Antibody variants against a DUF11 domain-containing protein

The target is a DUF11 domain-containing protein from Streptomycetaceae.

Target sequence: MAEVVEFAYEAPEISEEGDVVTWHWVIVNNGSEPVTKVVLTHRVTPTVVFDRLTGPSEVVGEVVKSRWETLGAGEKSEGTITAALPEDLTGTVQINGRVVWQNATAN

Starting antibody Fv, with its heavy chain (HC) and light chain (LC) each numbered sequentially: VH: QVQLVQSGAEVKKPGSSVKVSCKASGGSFSDYWMHWVRQAPGQGLEWIGRILAYDDKTNYNQKFKGRATITADKSTSTAYMELSSLRSEDTAVYYCARSHPRYPRDFAYWGQGTLVTVSS VL: QIQLTQSPSSLSASVGDRVTITCSASSSRRPVYWYQQKPGKAPKAWIYYTSDLASGVPSRFSGSGSGTDYTLTISSLQPEDFATYYCQQFYRNTVTFGGGTKVEIK

All structures and binding effects described here are computed predictions, and none comes from a measurement.

We begin with HC Asp55→Asn, in CDR-H2, where the aspartate lies close to the target's Glu62. What is this edit likely to do to binding?

Prediction: Likely enhance it. The asparagine only grazes Glu62, so the gain probably comes from ending the repulsion between two negative charges while keeping a side chain of similar size. This candidate becomes the incumbent, the best design so far and the one to which further edits are made.

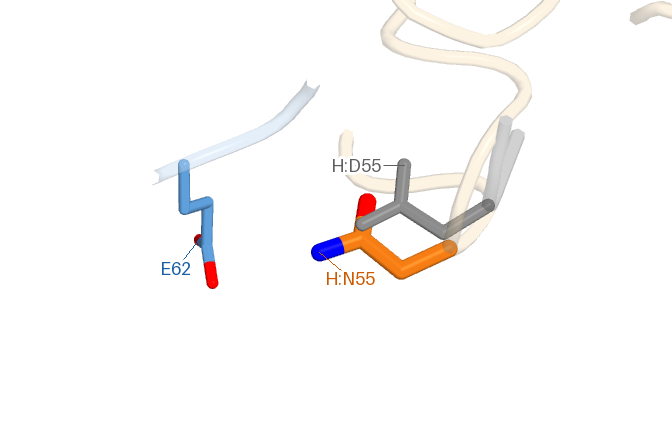
HC Asp55→Asn beside target Glu62, with the old side chain in gray, the new one in orange and the target in blue. In every panel, a dashed line is a polar contact in that particular model; a bond that most other predictions lack is treated as absent in the text.

In CDR-L3, LC Tyr91 makes a hydrogen bond to the target's Glu87. Is LC Tyr91→Ile favourable or unfavourable for binding?

Prediction: Favourable. The isoleucine gives up the hydrogen bond and makes no lasting contact with the target, so the contacts do not explain the gain. The edit joins HC Asn55 in the incumbent.

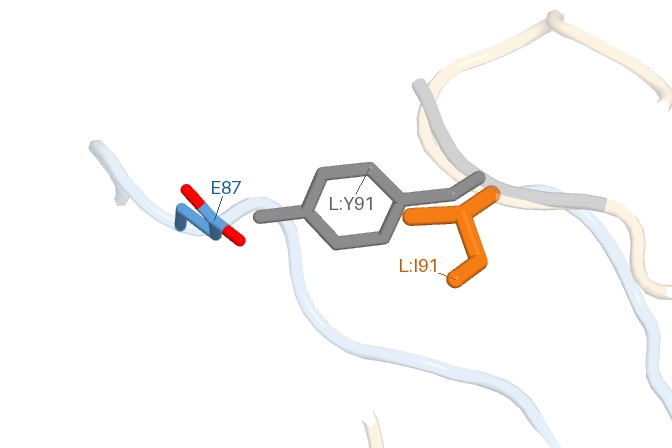
LC Tyr91→Ile, shown with target Glu87.

LC Asp52, in CDR-L2, forms a salt bridge with the target's Arg52. What consequence does LC Asp52→Trp have for binding?

Prediction: Binding becomes much weaker. The antibody can no longer be placed reliably on the target, so we have no new contacts to inspect. Tryptophan cannot supply the negative charge that paired with the arginine, and its bulk may add to the trouble. The incumbent stays.

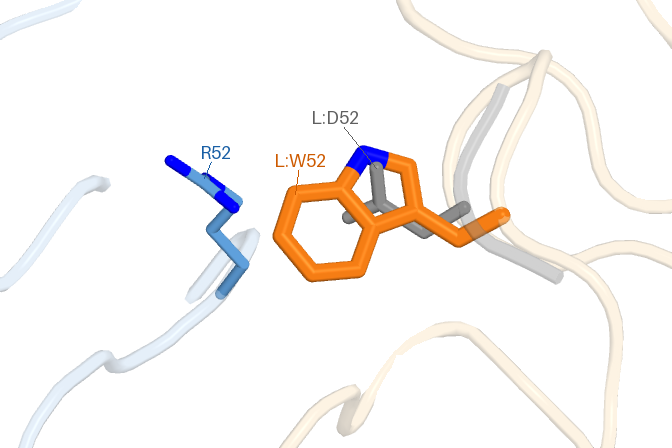
LC Asp52→Trp, shown with target Arg52.

This candidate combines HC Tyr54→Leu in CDR-H2 with HC Arg102→Gly in CDR-H3. The tyrosine has no persistent target contact, while the arginine rests against the target's Leu53 and shares a backbone hydrogen bond with it. Does the pair make this antibody a weaker binder?

Prediction: Yes, far weaker. No dependable model of the complex emerges. Glycine removes a packing side chain and may loosen CDR-H3, but with two edits made together we cannot assign the loss to either. Neither is kept.

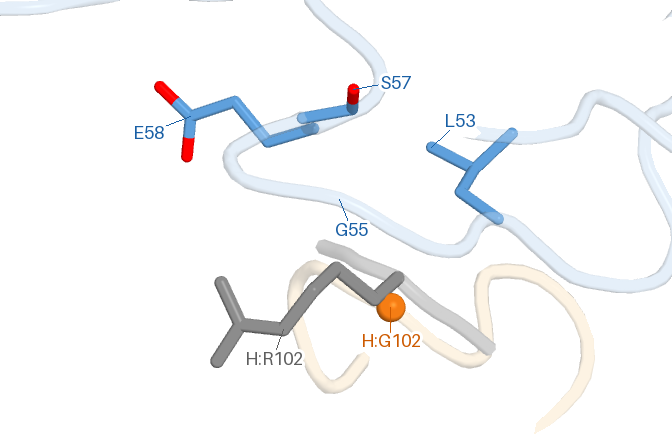
HC Arg102→Gly, shown with target Leu53, Gly55, Ser57 and Glu58.

HC Pro101, in CDR-H3, lies against the target's Glu58, and its backbone makes a hydrogen bond to that of target Val59. What is the verdict on HC Pro101→Lys?

Prediction: Detrimental. Lysine keeps both contacts but forms no salt bridge with Glu58. Elsewhere, HC Arg102 loses its packing against target Leu53 and gains a hydrogen bond to the backbone of target Ser57, while LC Tyr33 gains one to the backbone of target Asp51. These shifts suggest that proline's rigid ring holds the loop in a shape worth more than the added bonds. We keep the proline.

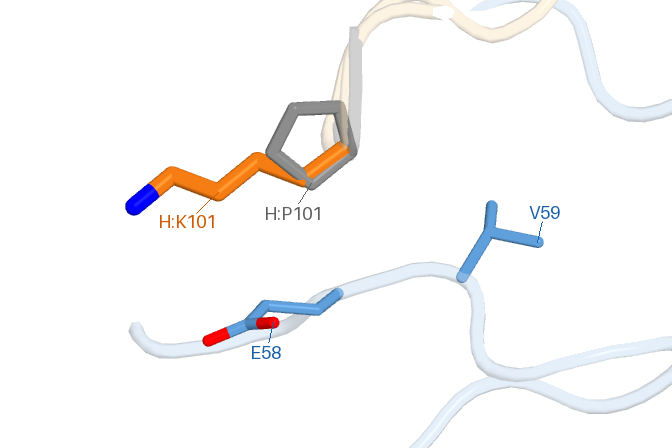
HC Pro101→Lys, shown with target Glu58 and Val59.

Over in CDR-H1, HC Tyr32 makes a hydrogen bond to the target's Glu58. What is HC Tyr32→Ile likely to do to binding?

Prediction: Likely diminish it, and sharply. Isoleucine only brushes target Val59, and HC Arg102 again loses its packing against target Leu53. A shorter, nonpolar side chain cannot donate a hydrogen bond, so a plausible reading is that Glu58 needs a polar partner at this position. The edit is dropped.

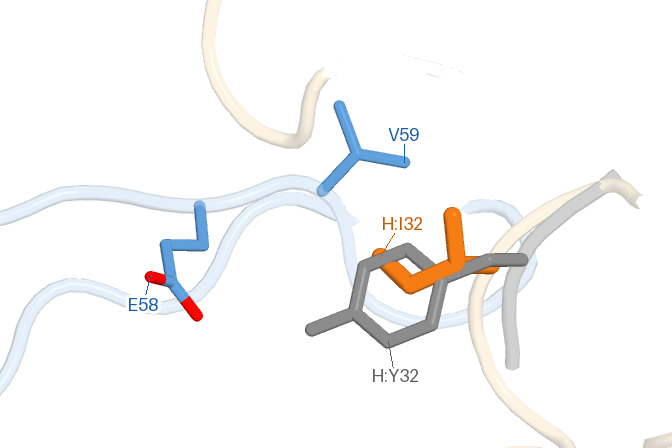
HC Tyr32→Ile, shown with target Glu58 and Val59.

Return to HC Asn55, which makes only glancing contact with the target's Glu62. Would you call HC Asn55→Arg favourable or unfavourable?

Prediction: Neither; it looks neutral. Arginine does lie against Glu62 and forms a salt bridge with it, yet the candidate ranks about level with the incumbent. The attraction may be offset by the cost of immobilizing a long side chain and stripping water from two charges. Asparagine stays.

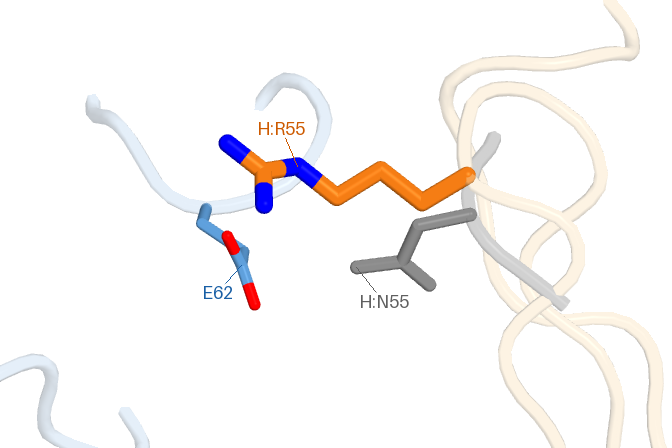
HC Asn55→Arg, shown with target Glu62.

HC Arg105, in CDR-H3, touches the target's Val49 and Asp51, with a hydrogen bond to the backbone of the first and a salt bridge to the second. What consequence does HC Arg105→Leu have for binding?

Prediction: Binding becomes stronger. Leucine keeps only the packing against Val49, and LC Phe90 now settles against that valine too. The likely lesson is that a compact hydrophobic cluster suits this spot better than a charged group, even one with polar partners. HC Leu105 enters the incumbent.

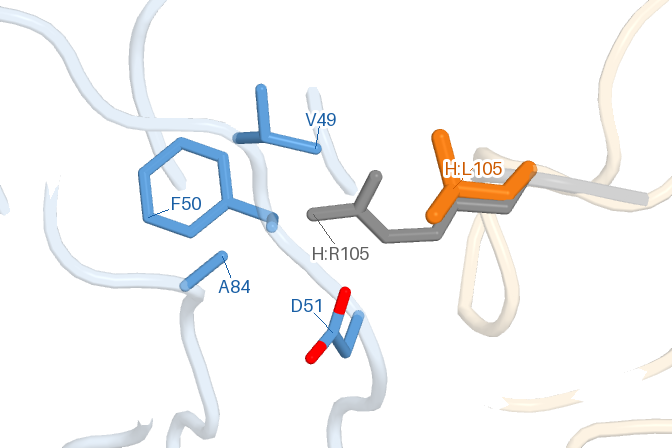
HC Arg105→Leu, shown with target Val49, Phe50, Asp51 and Ala84.

In the same loop, HC Arg102 leans on the target's Leu53, and their backbones share a hydrogen bond. Does HC Arg102→Leu make the antibody a weaker binder?

Prediction: Yes, weaker. Leucine preserves both the hydrogen bond and the packing, so the contacts leave the loss unexplained. Perhaps arginine's reach or positive charge matters near acidic target residues such as Glu58. The incumbent is unchanged.

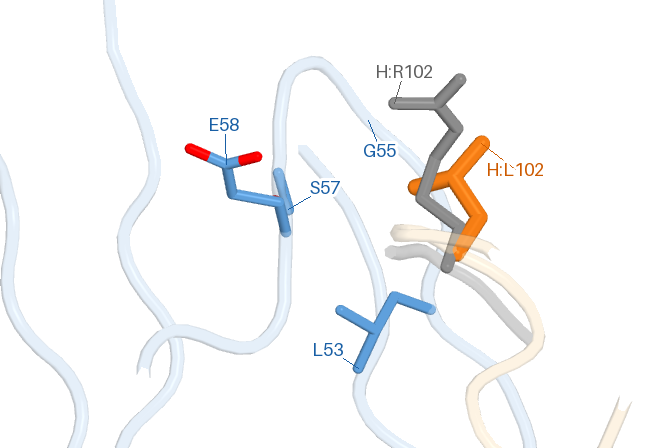
HC Arg102→Leu, shown with target Leu53, Gly55, Ser57 and Glu58.

Now put an aromatic ring at that position, starting again from the arginine and its contacts with target Leu53. Your verdict on HC Arg102→Tyr?

Prediction: Strongly detrimental. The backbone hydrogen bond survives, but the tyrosine lies against target Ser57 and Glu58 instead of Leu53. Like leucine it lacks the charge, and its stiff ring may also fit poorly where the flexible arginine sits. Arginine remains.

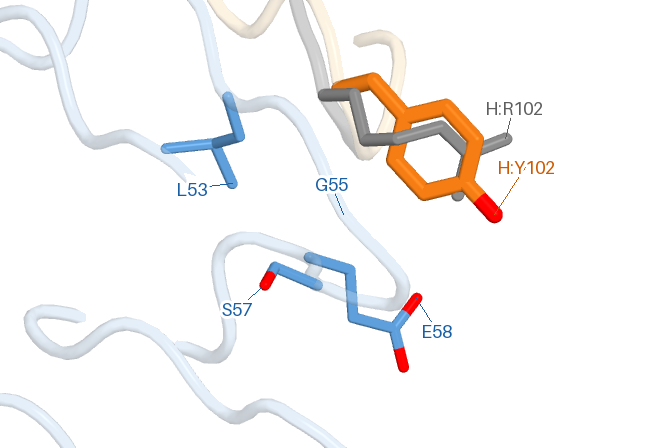
HC Arg102→Tyr, shown with target Leu53, Gly55, Ser57 and Glu58.

LC Asp52→Leu replaces the salt-bridge partner of the target's Arg52 with a nonpolar side chain of roughly similar size. What is that likely to do to binding?

Prediction: Likely diminish it greatly. Leucine scarcely reaches target Arg52, and the packing of HC Arg102 against target Leu53 disappears. Since a modest side chain suffers here as tryptophan does, the missing charge looks a better explanation than bulk alone. We keep the aspartate.

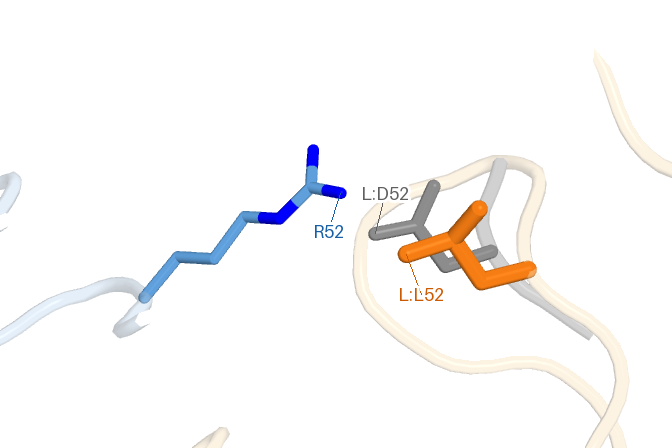
LC Asp52→Leu, shown with target Arg52.

Here is an edit on each chain, HC Leu52→Phe and LC Asp52→Thr. The leucine, in CDR-H2, sits against the target's Gly61, and the aspartate pairs with the target's Arg52. Is the combination favourable or unfavourable?

Prediction: Very unfavourable. Phenylalanine still covers Gly61, while threonine has no stable contact with the target. The broken salt bridge is the natural suspect, given the other replacements of LC Asp52, but this candidate cannot tell us what the phenylalanine does alone. Both edits are set aside.

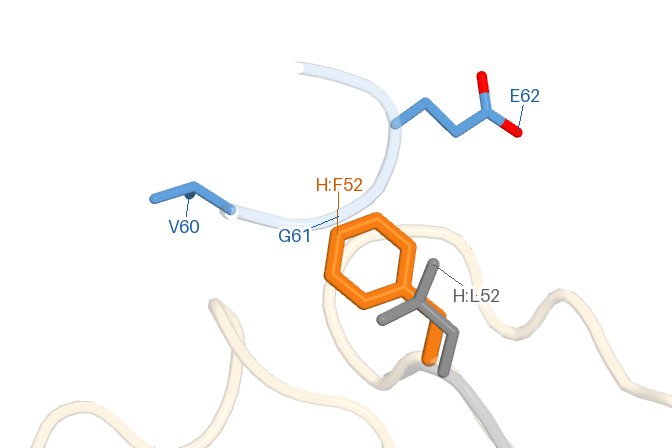
HC Leu52→Phe, shown with target Val60, Gly61 and Glu62.

LC Tyr49, in CDR-L2, lies across the target's Asp51 and Arg52. What follows for binding from LC Tyr49→Asn?

Prediction: Binding becomes far weaker. The modelled complex is too uncertain for its contacts to be read. Asparagine can still make hydrogen bonds, but it probably cannot replace the broad surface that the ring offers these two residues. Tyrosine stays.

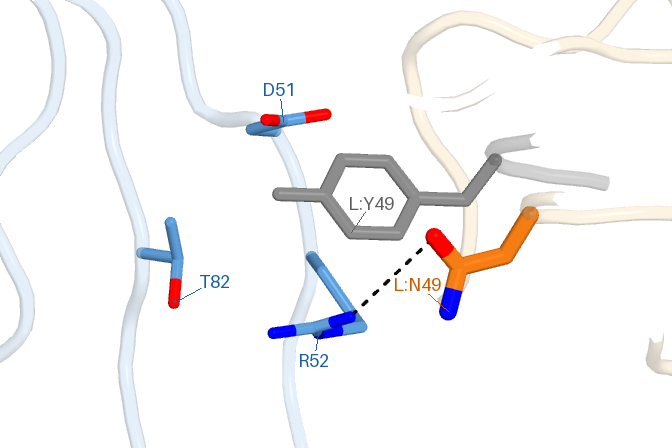
LC Tyr49→Asn, shown with target Asp51, Arg52 and Thr82.

HC Asn55→Gly removes the side chain that skims the target's Glu62. Does this make the antibody a weaker binder?

Prediction: No, binding is about unchanged. Glycine has no sustained contact with the target. Asparagine, arginine and glycine all rank about alike, with aspartate behind, which suggests that what counts here is avoiding a negative charge beside Glu62. The incumbent keeps its asparagine.

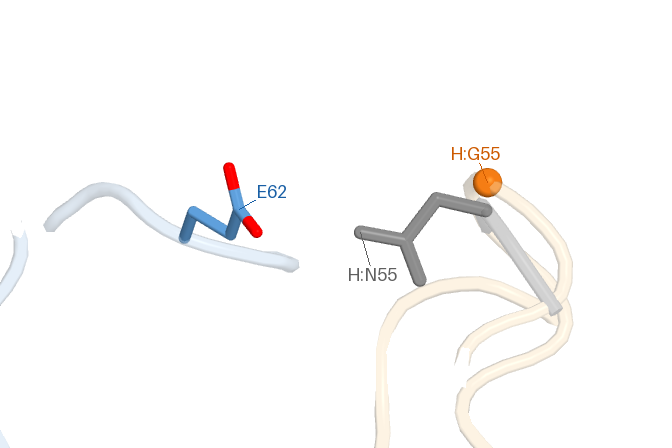
HC Asn55→Gly, shown with target Glu62.

Look again at HC Pro101, with its packing against target Glu58 and its backbone hydrogen bond to target Val59. What is the verdict on HC Pro101→Met?

Prediction: Detrimental, by a wide margin. Methionine retains both interactions, so the contacts alone do not account for the drop. With a charged and a nonpolar replacement both falling short, proline's restraint on the backbone is the likeliest thing missing. The edit is not kept.

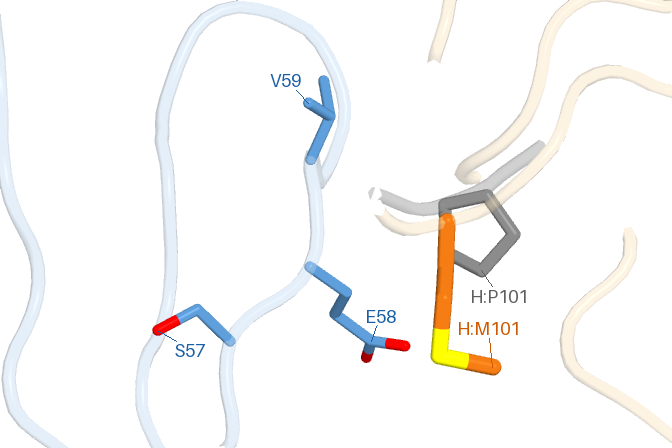
HC Pro101→Met, shown with target Ser57, Glu58 and Val59.

LC Tyr49→Gly takes away the ring that rests on the target's Asp51 and Arg52. What is it likely to do to binding?

Prediction: Likely diminish it severely. Glycine makes only faint contact with target Arg52. HC Pro104 and LC Pro31 now touch target Asp51 and LC Arg30 touches target Ala84, while HC Arg102 loses its packing against target Leu53. The interface seems to shift around the gap without making up for the ring, which fits the result with asparagine. The incumbent stands.

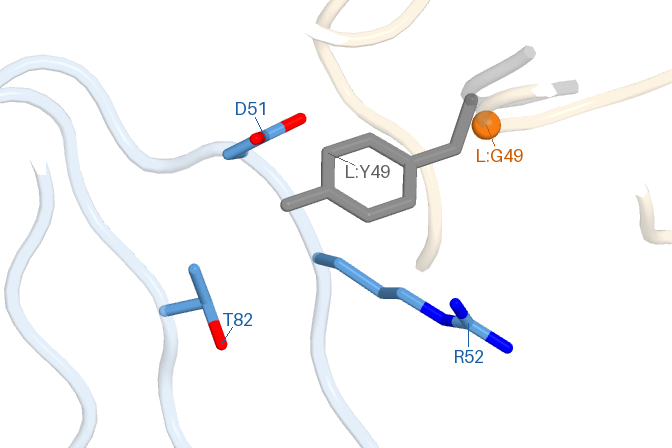
LC Tyr49→Gly, shown with target Asp51, Arg52 and Thr82.

Consider HC Tyr32→Lys together with LC Ile91→Tyr, which restores the starting residue there. HC Tyr32 makes a hydrogen bond to the target's Glu58, and LC Ile91 has no regular partner on the target. Is this pair favourable or unfavourable?

Prediction: Favourable. The lysine forms a salt bridge with Glu58 and a hydrogen bond to the backbone of target Val59. The restored tyrosine lies against target Glu87 and makes a hydrogen bond to it. Because isoleucine outranks tyrosine in the earlier comparison, it is tempting to credit the lysine's charge pairing, but neither edit is tested alone on this incumbent. Both are carried forward.

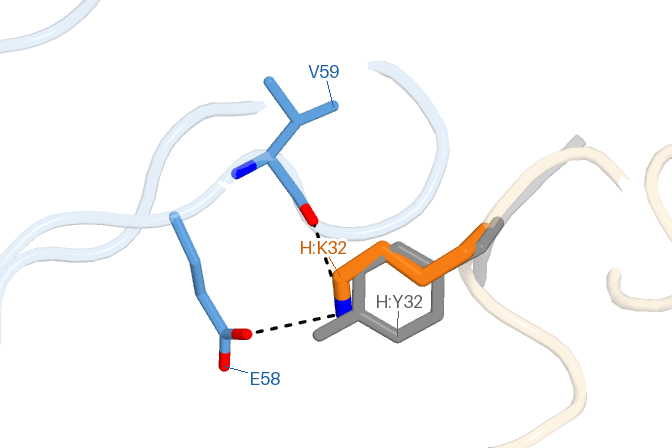
HC Tyr32→Lys, shown with target Glu58 and Val59.

HC Asp106, in CDR-H3, makes no consistent contact with the target. What consequence does HC Asp106→Ala have for binding?

Prediction: Binding becomes stronger. Alanine makes no such contact either, so direct interactions offer no explanation. Removing a negative charge may help against an acidic target, or it may change how the loop sits. This candidate becomes the incumbent.

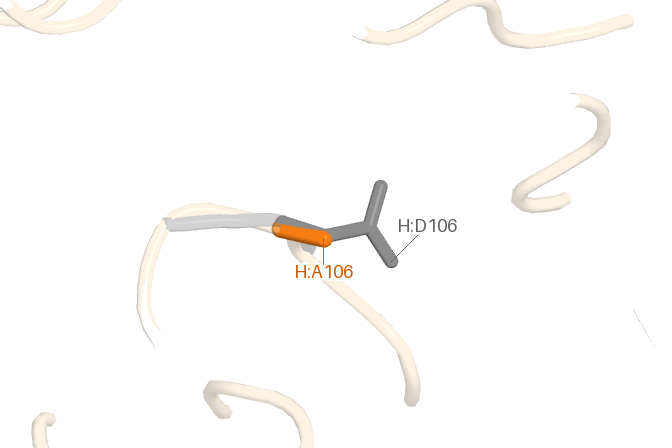
HC Asp106→Ala, with no target residue near enough to be drawn.

That incumbent is the best design of the series. It is predicted to bind far better than the start, and its interface is modelled with confidence. It carries HC Tyr32→Lys, HC Asp55→Asn, HC Arg105→Leu and HC Asp106→Ala, while the light chain ends as it began.

Final sequences: VH: QVQLVQSGAEVKKPGSSVKVSCKASGGSFSDKWMHWVRQAPGQGLEWIGRILAYNDKTNYNQKFKGRATITADKSTSTAYMELSSLRSEDTAVYYCARSHPRYPLAFAYWGQGTLVTVSS VL: QIQLTQSPSSLSASVGDRVTITCSASSSRRPVYWYQQKPGKAPKAWIYYTSDLASGVPSRFSGSGSGTDYTLTISSLQPEDFATYYCQQFYRNTVTFGGGTKVEIK

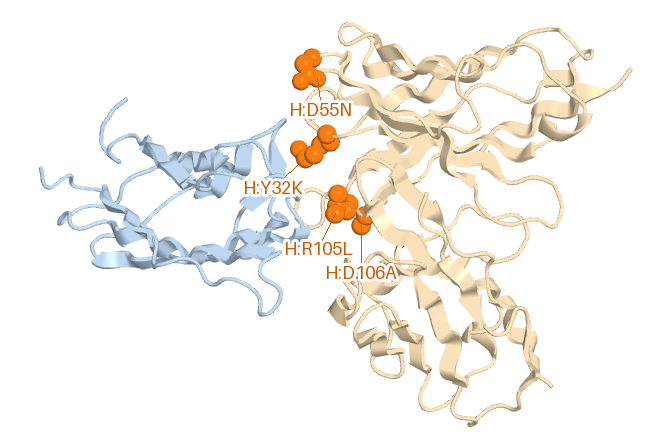
The whole final complex, with the target in pale blue, the antibody in pale orange and the side chains that differ from the start as orange spheres.

So what does this target want from a binder? The predictions favour a CDR-H3 that meets the target's strands backbone to backbone, with HC Pro101 bonded to target Val59 and HC Arg102 to target Leu53. The rigid proline and the long, positive arginine outrank their replacements even when those bonds survive. Nearby, the models prefer a hydrophobic HC Leu105 against target Val49, a broad ring at LC Tyr49 over target Asp51 and Arg52, and a negative LC Asp52 paired with that arginine.

Around the target's acidic residues, the predictions favour a side chain at HC position 32 that can bond to target Glu58, lysine in the best design, and no negative charge at HC position 55. Alanine is also preferred to aspartate at HC position 106, although neither steadily touches the target. The final model has further salt bridges, from HC Lys57 to target Glu62 and from LC Arg29, Arg30 and Arg92 to target Glu17, Asp51 and Glu87 respectively, but no candidate tests those antibody positions.

The changes to avoid, by these predictions, are neutralizing LC Asp52, shrinking LC Tyr49, replacing HC Pro101 or HC Arg102, and leaving target Glu58 with a nonpolar neighbour at HC position 32. Each salt bridge has to be judged in its setting: the one at LC position 52 appears essential, one added at HC position 55 brings no clear predicted gain, and the one at HC position 105 is better traded for hydrophobic packing.